The starting design is a 115-residue nanobody (VHH) with no well-defined way of sitting on its target, the putative ABC transporter ATP-binding protein YbbL from Crateriforma. Every structure and binding effect described here is computed, not measured.

Target sequence: MTELIARKLRHVAPDTNRVLLDDLEIQVSGSDRIGLAGPSGSGKSTLLRSLAFLECRTTGSIDLDGTRIQQGDVPRYRRDVAYLAQRPGFVAGTVEDNLRLPFQFHATSQDHSANPEFDRSAAVDRLKAFGRSDAFLDQDVATLSGGERQIASLIRSMLINPRILLLDEPTSALDADATAVVENVMQDWLQASGDRAWVWISHDANQLNRIANRTWTMNEGKLR

Starting nanobody: QVQLQESGGGLVQPGGSLRLSCAASGSISAFDELGWYRQPPGKQREWVATIDTNGGTGYADSVKGRFAISRDNAKNTVYLQMNDLKPEDTAVYYCNAEGSWGSSWGQGTQVTVSS

Folding the sequences together gives this model.
Amino acid sequence: MTELIARKLRHVAPDTNRVLLDDLEIQVSGSDRIGLAGPSGSGKSTLLRSLAFLECRTTGSIDLDGTRIQQGDVPRYRRDVAYLAQRPGFVAGTVEDNLRLPFQFHATSQDHSANPEFDRSAAVDRLKAFGRSDAFLDQDVATLSGGERQIASLIRSMLINPRILLLDEPTSALDADATAVVENVMQDWLQASGDRAWVWISHDANQLNRIANRTWTMNEGKLR
Amino acid sequence: QVQLQESGGGLVQPGGSLRLSCAASGSISAFDELGWYRQPPGKQREWVATIDTNGGTGYADSVKGRFAISRDNAKNTVYLQMNDLKPEDTAVYYCNAEGSWGSSWGQGTQVTVSS
């Protein structure tokens, strides 16, 4: 049973000394569809990056399934808890080159249970679910639109079979039709296992109403 | 596939300085955090410093004020400036890159601080 508990998360922005996370207590459980709302600069992205151990200045603790996550556990933890940035990063090369990246790294200190090899047929199946042909795999990432980058990043993370997706405005560069496709694919993904959950940042209140069964509102480093 | 290679290690007297470099075979912009770790003789690998995509930095207490991490995205290189070196800083130093999809480690460079 999936349960992520973060305690006393605190983050102070170094350039402004503003408290972006003010001793937060949060819980994400299997089947949660959490919508995260709040004004720009309120700490939403900092919270997601902190939950993925991608914010070195955040203090506090994270337990996954009752186990306190230490620095040596983080590579295995990130196979279960995946963060998708609004502007995802890519290495030079094709879309396929970038989908292969998670499968080319090894944990340095701990074993992991994730699939060790890239499955091209699974990648093609994901592409088709998003309405994309397998020709997309051969496309150079330098030529991708912002929306295509978001779709490629979603597929990349889904291929590692995470349990929790931390989504930072994952459809912001998509039109309404493509957004609806992503929402349907993501709901199917979540419904396929009671162990899956998301935290989904969106500025679109109508989208949050469609995709969330719980809502967190961030204001000045605090959640409601 | 993304490979990291450290350089700039060596022998230095206490109080001296070294600058370590870590060259990546691919874009470091694909990673969410970059860092340095070290393994002192007979001890476990320990965290030294990290830098995120926004330029935010973190340091272990033992190196605060003496070490500075930086990055040059155009050169795909991460640096560790080490000042006021002490014998306790003797270790193999490893470059690390962390992304939500995985991590990469260098092979290490030896730093020895000895009178």

Residues are numbered sequentially along each chain, not by an antibody scheme. Each trial edits the incumbent, the best design so far, and is compared with it.

The first trial is Trp101Glu in the binder's CDR3 loop, and computed binding goes down. A large aromatic side chain gives way to a smaller, negatively charged one, which may remove useful nonpolar surface. Neither version has a reliable placement, so no particular contact can be blamed.

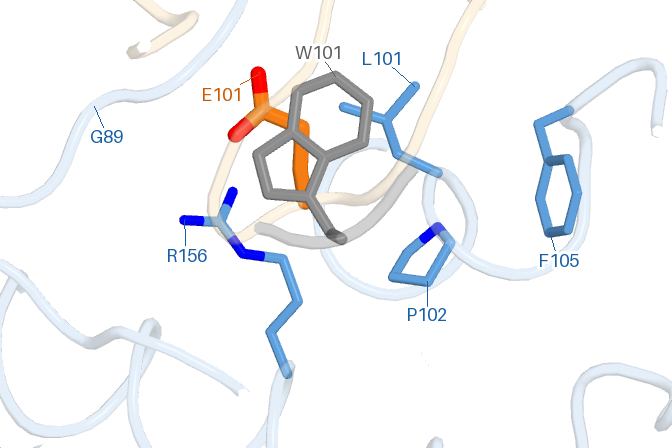
Trp101Glu, with the old side chain in gray, the new one in orange, and target residues Gly89, Leu101, Pro102, Phe105 and Arg156 in blue. These views use one predicted model apiece and draw its polar contacts as dashes; only those that persist from model to model count as bonds in the text.

Ala30Gly, in CDR1, is computed to be unfavorable. Glycine removes a methyl group and frees the backbone, and either change could carry a cost. With the docking unresolved, that remains a guess.

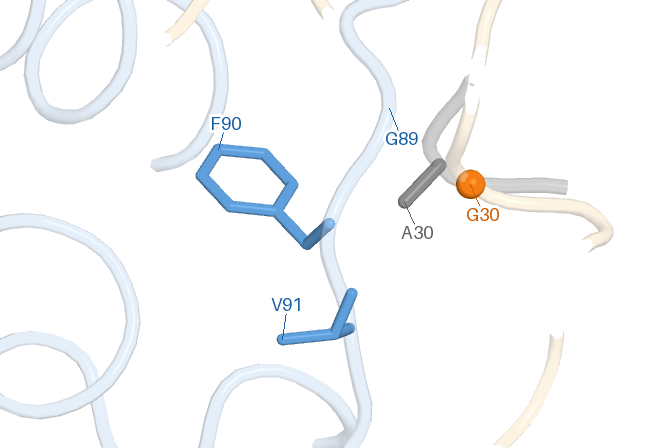
Ala30Gly with target residues Gly89, Phe90 and Val91.

Pairing Trp101Glu with Ser103Asp gives a design that is expected to be a weaker binder. CDR3 loses its tryptophan and becomes more acidic, but there is still no dependable interface to explain the result.

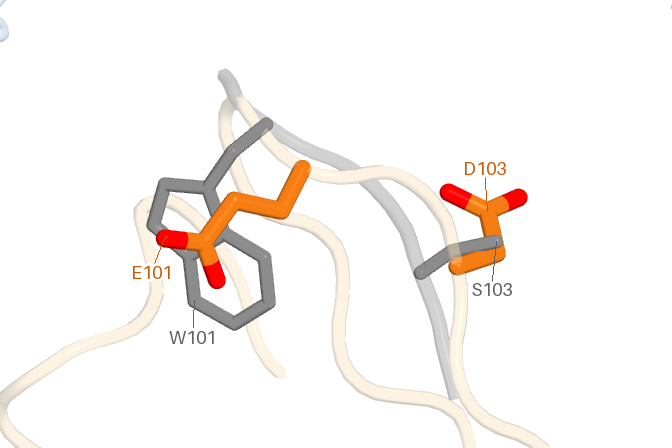
Trp101Glu and Ser103Asp in superimposed designs, with no target residue near enough to draw.

Next come Glu33Tyr in CDR1 and Asn54Trp in CDR2, and together they lower computed binding. Aromatic residues are common in antibody interfaces, but adding these leaves the nanobody without a clear site. Their separate effects are unknown.

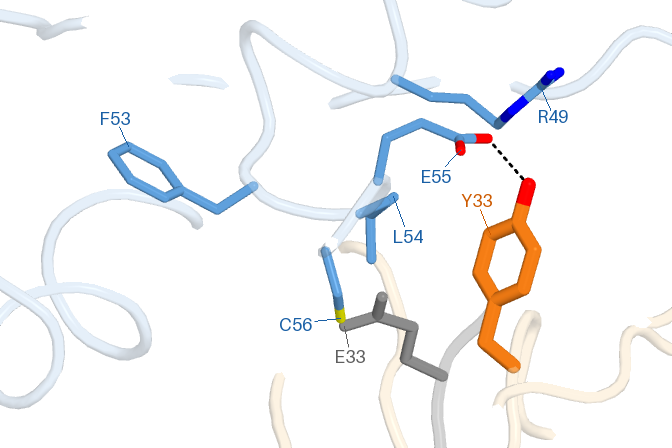
Glu33Tyr with target residues Arg49, Phe53, Leu54, Glu55 and Cys56.

The CDR3 edit Ser103Phe is computed to be unfavorable. It trades a small hydroxyl side chain for a bulky hydrophobic ring, and the complex is too uncertain to show why that hurts. The starting design remains the incumbent.

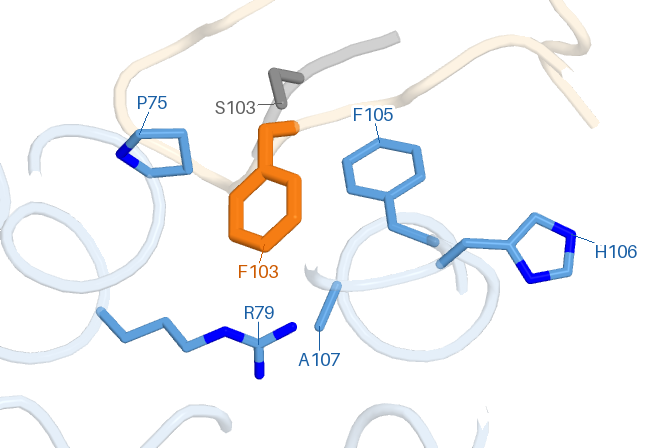
Ser103Phe with target residues Pro75, Arg79, Phe105, His106 and Ala107.

With Gly58Tyr in CDR2 and Gly99Val in CDR3, computed binding goes up sharply. Where the starting design has no settled position, this one has an interface that can be read. The binder's Tyr58 rests against target Pro14, a familiar pairing in which an aromatic ring covers the nonpolar ring of a proline. The binder's Val99 only grazes target Leu54 and Arg78.

Replacing glycines also restricts the backbone, so the valine may help by shaping CDR3 even though it touches little. The edits arrive together and neither can take sole credit. Both are carried forward in the new incumbent.

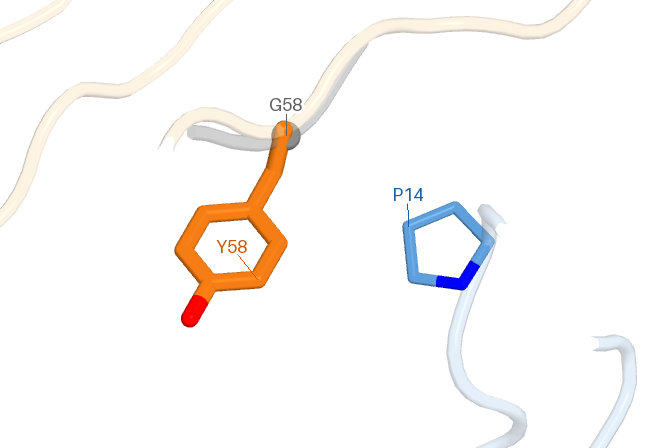
Gly58Tyr in superimposed designs, with target Pro14.

A variant carrying Ser100Leu and Trp101Glu is expected to be a much weaker binder. In the incumbent, binder Ser100 lies against target Tyr83 and hydrogen-bonds to its backbone, while binder Trp101 nestles among target Leu101, Pro102, Phe105 and Arg156. After the edits, the nanobody loses its defined placement. Leucine has no side-chain hydroxyl to offer, and glutamate seems a poor match for a mostly hydrophobic patch, even with an arginine nearby. Either or both could be responsible.

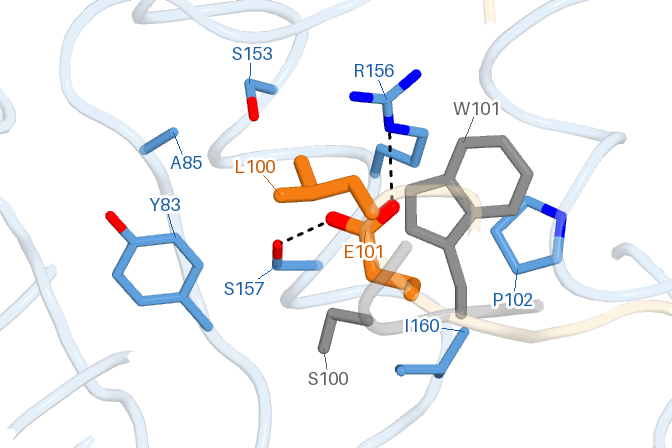
Ser100Leu and Trp101Glu with target residues including Tyr83, Pro102, Arg156 and Ile160.

Asp32Met, in CDR1, sends computed binding down. The aspartate only brushes target Leu54, Tyr83 and Ala85, whereas the methionine packs against them, and a backbone hydrogen bond appears between binder Val99 and target Arg78. These contacts look like gains and do not explain the outcome. A fuller interface is not automatically a better one, and the binder keeps Asp32.

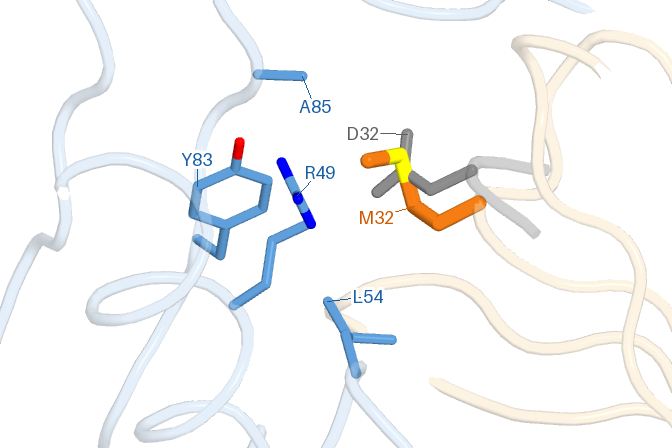
Asp32Met with target residues Arg49, Leu54, Tyr83 and Ala85.

The combination of Glu98Ser and Trp101Glu is computed to be strongly unfavorable. The incumbent's Glu98 forms a salt bridge with target Arg78, which serine cannot replace, and the tryptophan's packing surface disappears at the same time. No trustworthy docking remains. The loop's net charge is unchanged, which suggests that the location of the charge, the aromatic ring, or both matter more here than the total.

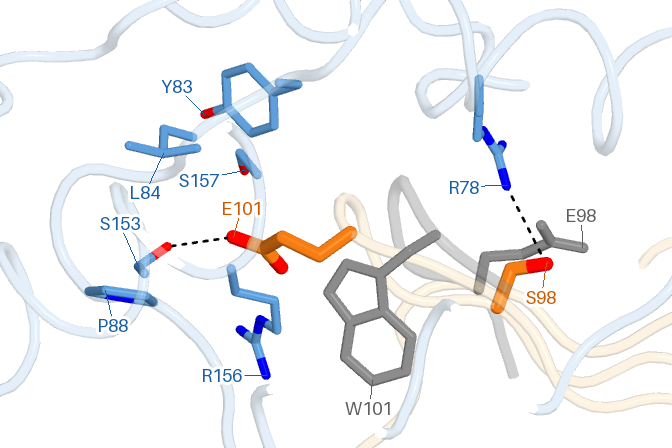
Glu98Ser and Trp101Glu with target residues including Arg78, Tyr83 and Arg156.

When Trp101Tyr is joined by Gly102His, computed binding falls steeply. Beforehand, binder Trp101 covers the patch around target Pro102 and Phe105, and binder Gly102 skims target Arg78 and Phe105. Afterward, the nanobody's position is uncertain. Tyrosine may cover the patch less well than tryptophan, or histidine may not fit where glycine does. Keeping an aromatic residue at binder position 101 is not enough in this pairing.

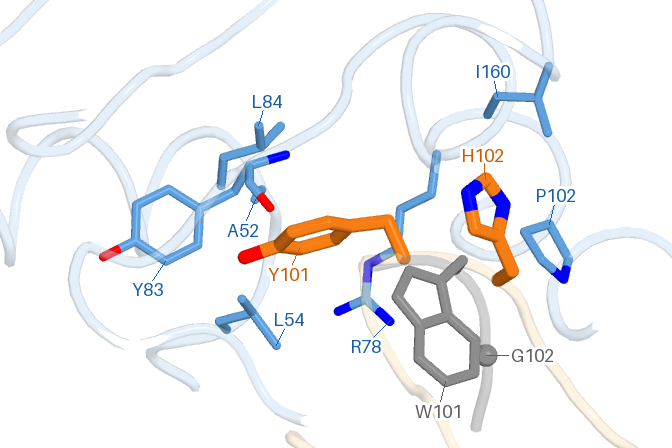
Trp101Tyr and Gly102His with target residues including Leu54, Arg78, Tyr83, Pro102 and Ile160.

Ala30Ile, in CDR1, yields what is expected to be a stronger binder. Alanine makes only glancing contact with target Gly89, Phe90 and Val91, while isoleucine packs against Phe90. The larger, branched hydrocarbon plausibly reaches nonpolar surface that a methyl group cannot. Elsewhere, binder Trp101 picks up contact with target Ile160, so some of the benefit may come from a small adjustment across the interface. Ile30 joins Tyr58 and Val99 in the incumbent.

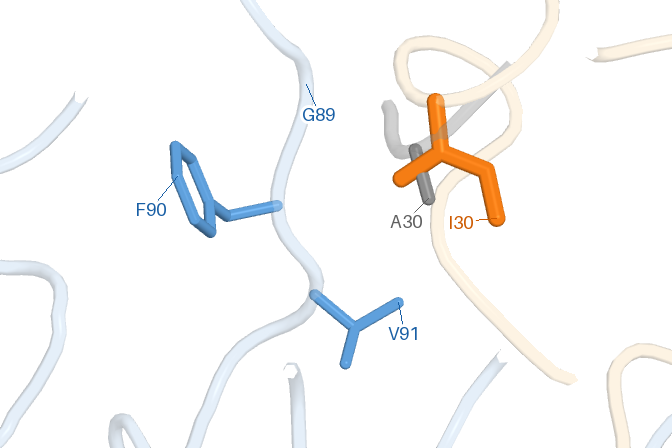
Ala30Ile with target residues Gly89, Phe90 and Val91.

Tyr58Phe and Gly102Ala together are computed to be highly unfavorable. The binder's Phe58 retains the packing against target Pro14 and adds target Arg57, while its Ala102 presses on target Phe105, which the glycine scarcely reaches. The contacts do not account for so large a drop. The tyrosine hydroxyl may matter, or CDR3 may need a backbone shape that glycine adopts more easily, but this trial cannot separate the two.

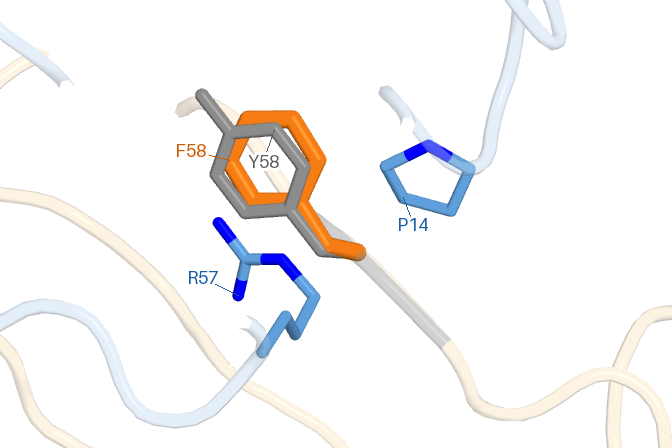
Tyr58Phe in superimposed designs, with target residues Pro14 and Arg57.

With Gly102Ile and Ser103Phe, the nanobody is expected to be a far weaker binder. Both original residues sit lightly against target Phe105, and their bulky replacements leave the complex without a reliable arrangement. Crowding or a distorted loop is a reasonable inference. Every replacement of binder Gly102 so far accompanies a large predicted loss, though always alongside another edit.

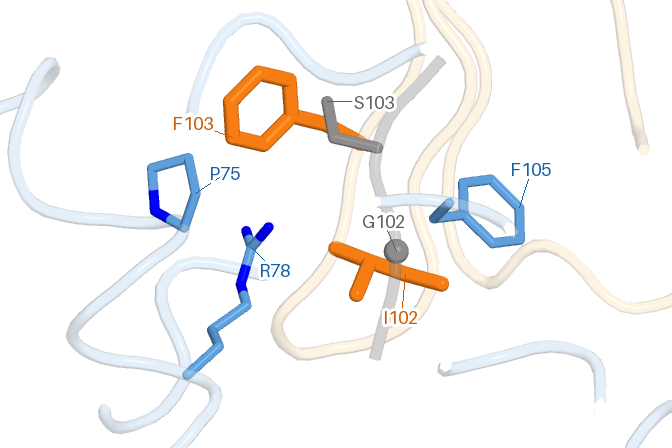
Gly102Ile and Ser103Phe in superimposed designs, with target residues Pro75, Arg78 and Phe105.

Ile30Gly makes computed binding go down by a wide margin. The isoleucine's packing against target Phe90 gives way to faint contact with target Gly89, Phe90 and Val91. This fits the earlier edits at binder position 30, where glycine fares worse than alanine and isoleucine fares better. Nonpolar reach toward the target's phenylalanine is a likely reason, and glycine's flexibility may add to the cost.

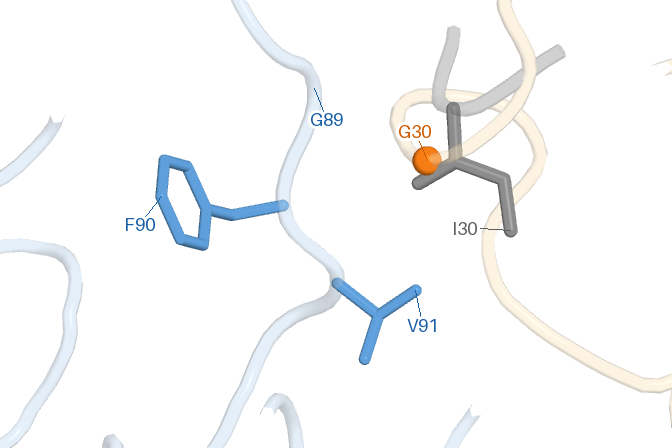
Ile30Gly with target residues Gly89, Phe90 and Val91.

Trp101Glu, now made alone on the current incumbent, is computed to be very unfavorable. The tryptophan lies against target Leu101, Pro102, Phe105, Arg156 and Ile160, and with glutamate in its place the nanobody no longer docks in a defined way. With no accompanying edit, the loss belongs to this substitution. The broad ring probably suits this largely nonpolar patch, where burying a carboxylate would be costly.

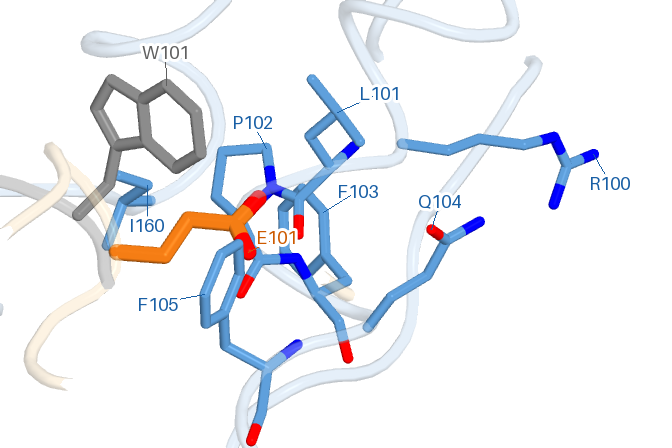
Trp101Glu in superimposed designs, with target residues including Leu101, Pro102, Phe105 and Ile160.

The best design overall carries Ala30Ile, Gly58Tyr and Gly99Val. It is expected to be a much stronger binder than the starting nanobody, and its interface is predicted with moderate confidence.

Final nanobody: QVQLQESGGGLVQPGGSLRLSCAASGSISIFDELGWYRQPPGKQREWVATIDTNGGTYYADSVKGRFAISRDNAKNTVYLQMNDLKPEDTAVYYCNAEVSWGSSWGQGTQVTVSS

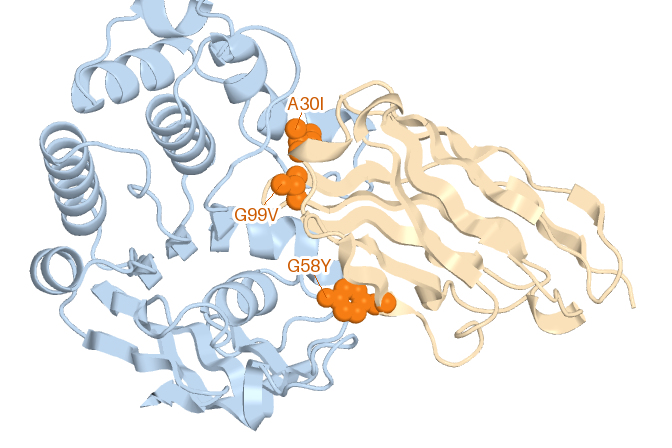
The whole final complex, with the target in pale blue, the binder in pale orange, and side chains that differ from the start as orange spheres.

For this target, the predictions favor hydrophobic packing at specific sites, supported by polar contacts. The clearest preferences are a tryptophan at binder position 101, covering target Leu101, Pro102, Phe105, Arg156 and Ile160, and a sizeable nonpolar side chain such as isoleucine at binder position 30, against target Phe90. The binder's Tyr58, on target Pro14, and Val99 are favored as a pair. An acid at binder position 98 pairs with target Arg78, and a serine at binder position 100 hydrogen-bonds to the backbone of target Tyr83, although neither is tested alone.

Other binder residues complete the modelled interface: Ser27 on target Val91, Phe31 on target Phe105, Asp32 and Glu33 on target Leu54, Thr50 on target Cys56, and framework Trp47 on target Cys56 and Arg57. Binder Glu33 also hydrogen-bonds to the backbone of target Cys56, despite lying near the like charge of target Glu55.

In the binder, the predictions argue against glutamate at 101, glycine at 30 and methionine at 32. More tentatively, they favor keeping Gly102 and Ser103 small and leaving the hydroxyl on Tyr58. Extra bulk is predicted to help only in particular places, and added contact alone is a poor guide to which ones.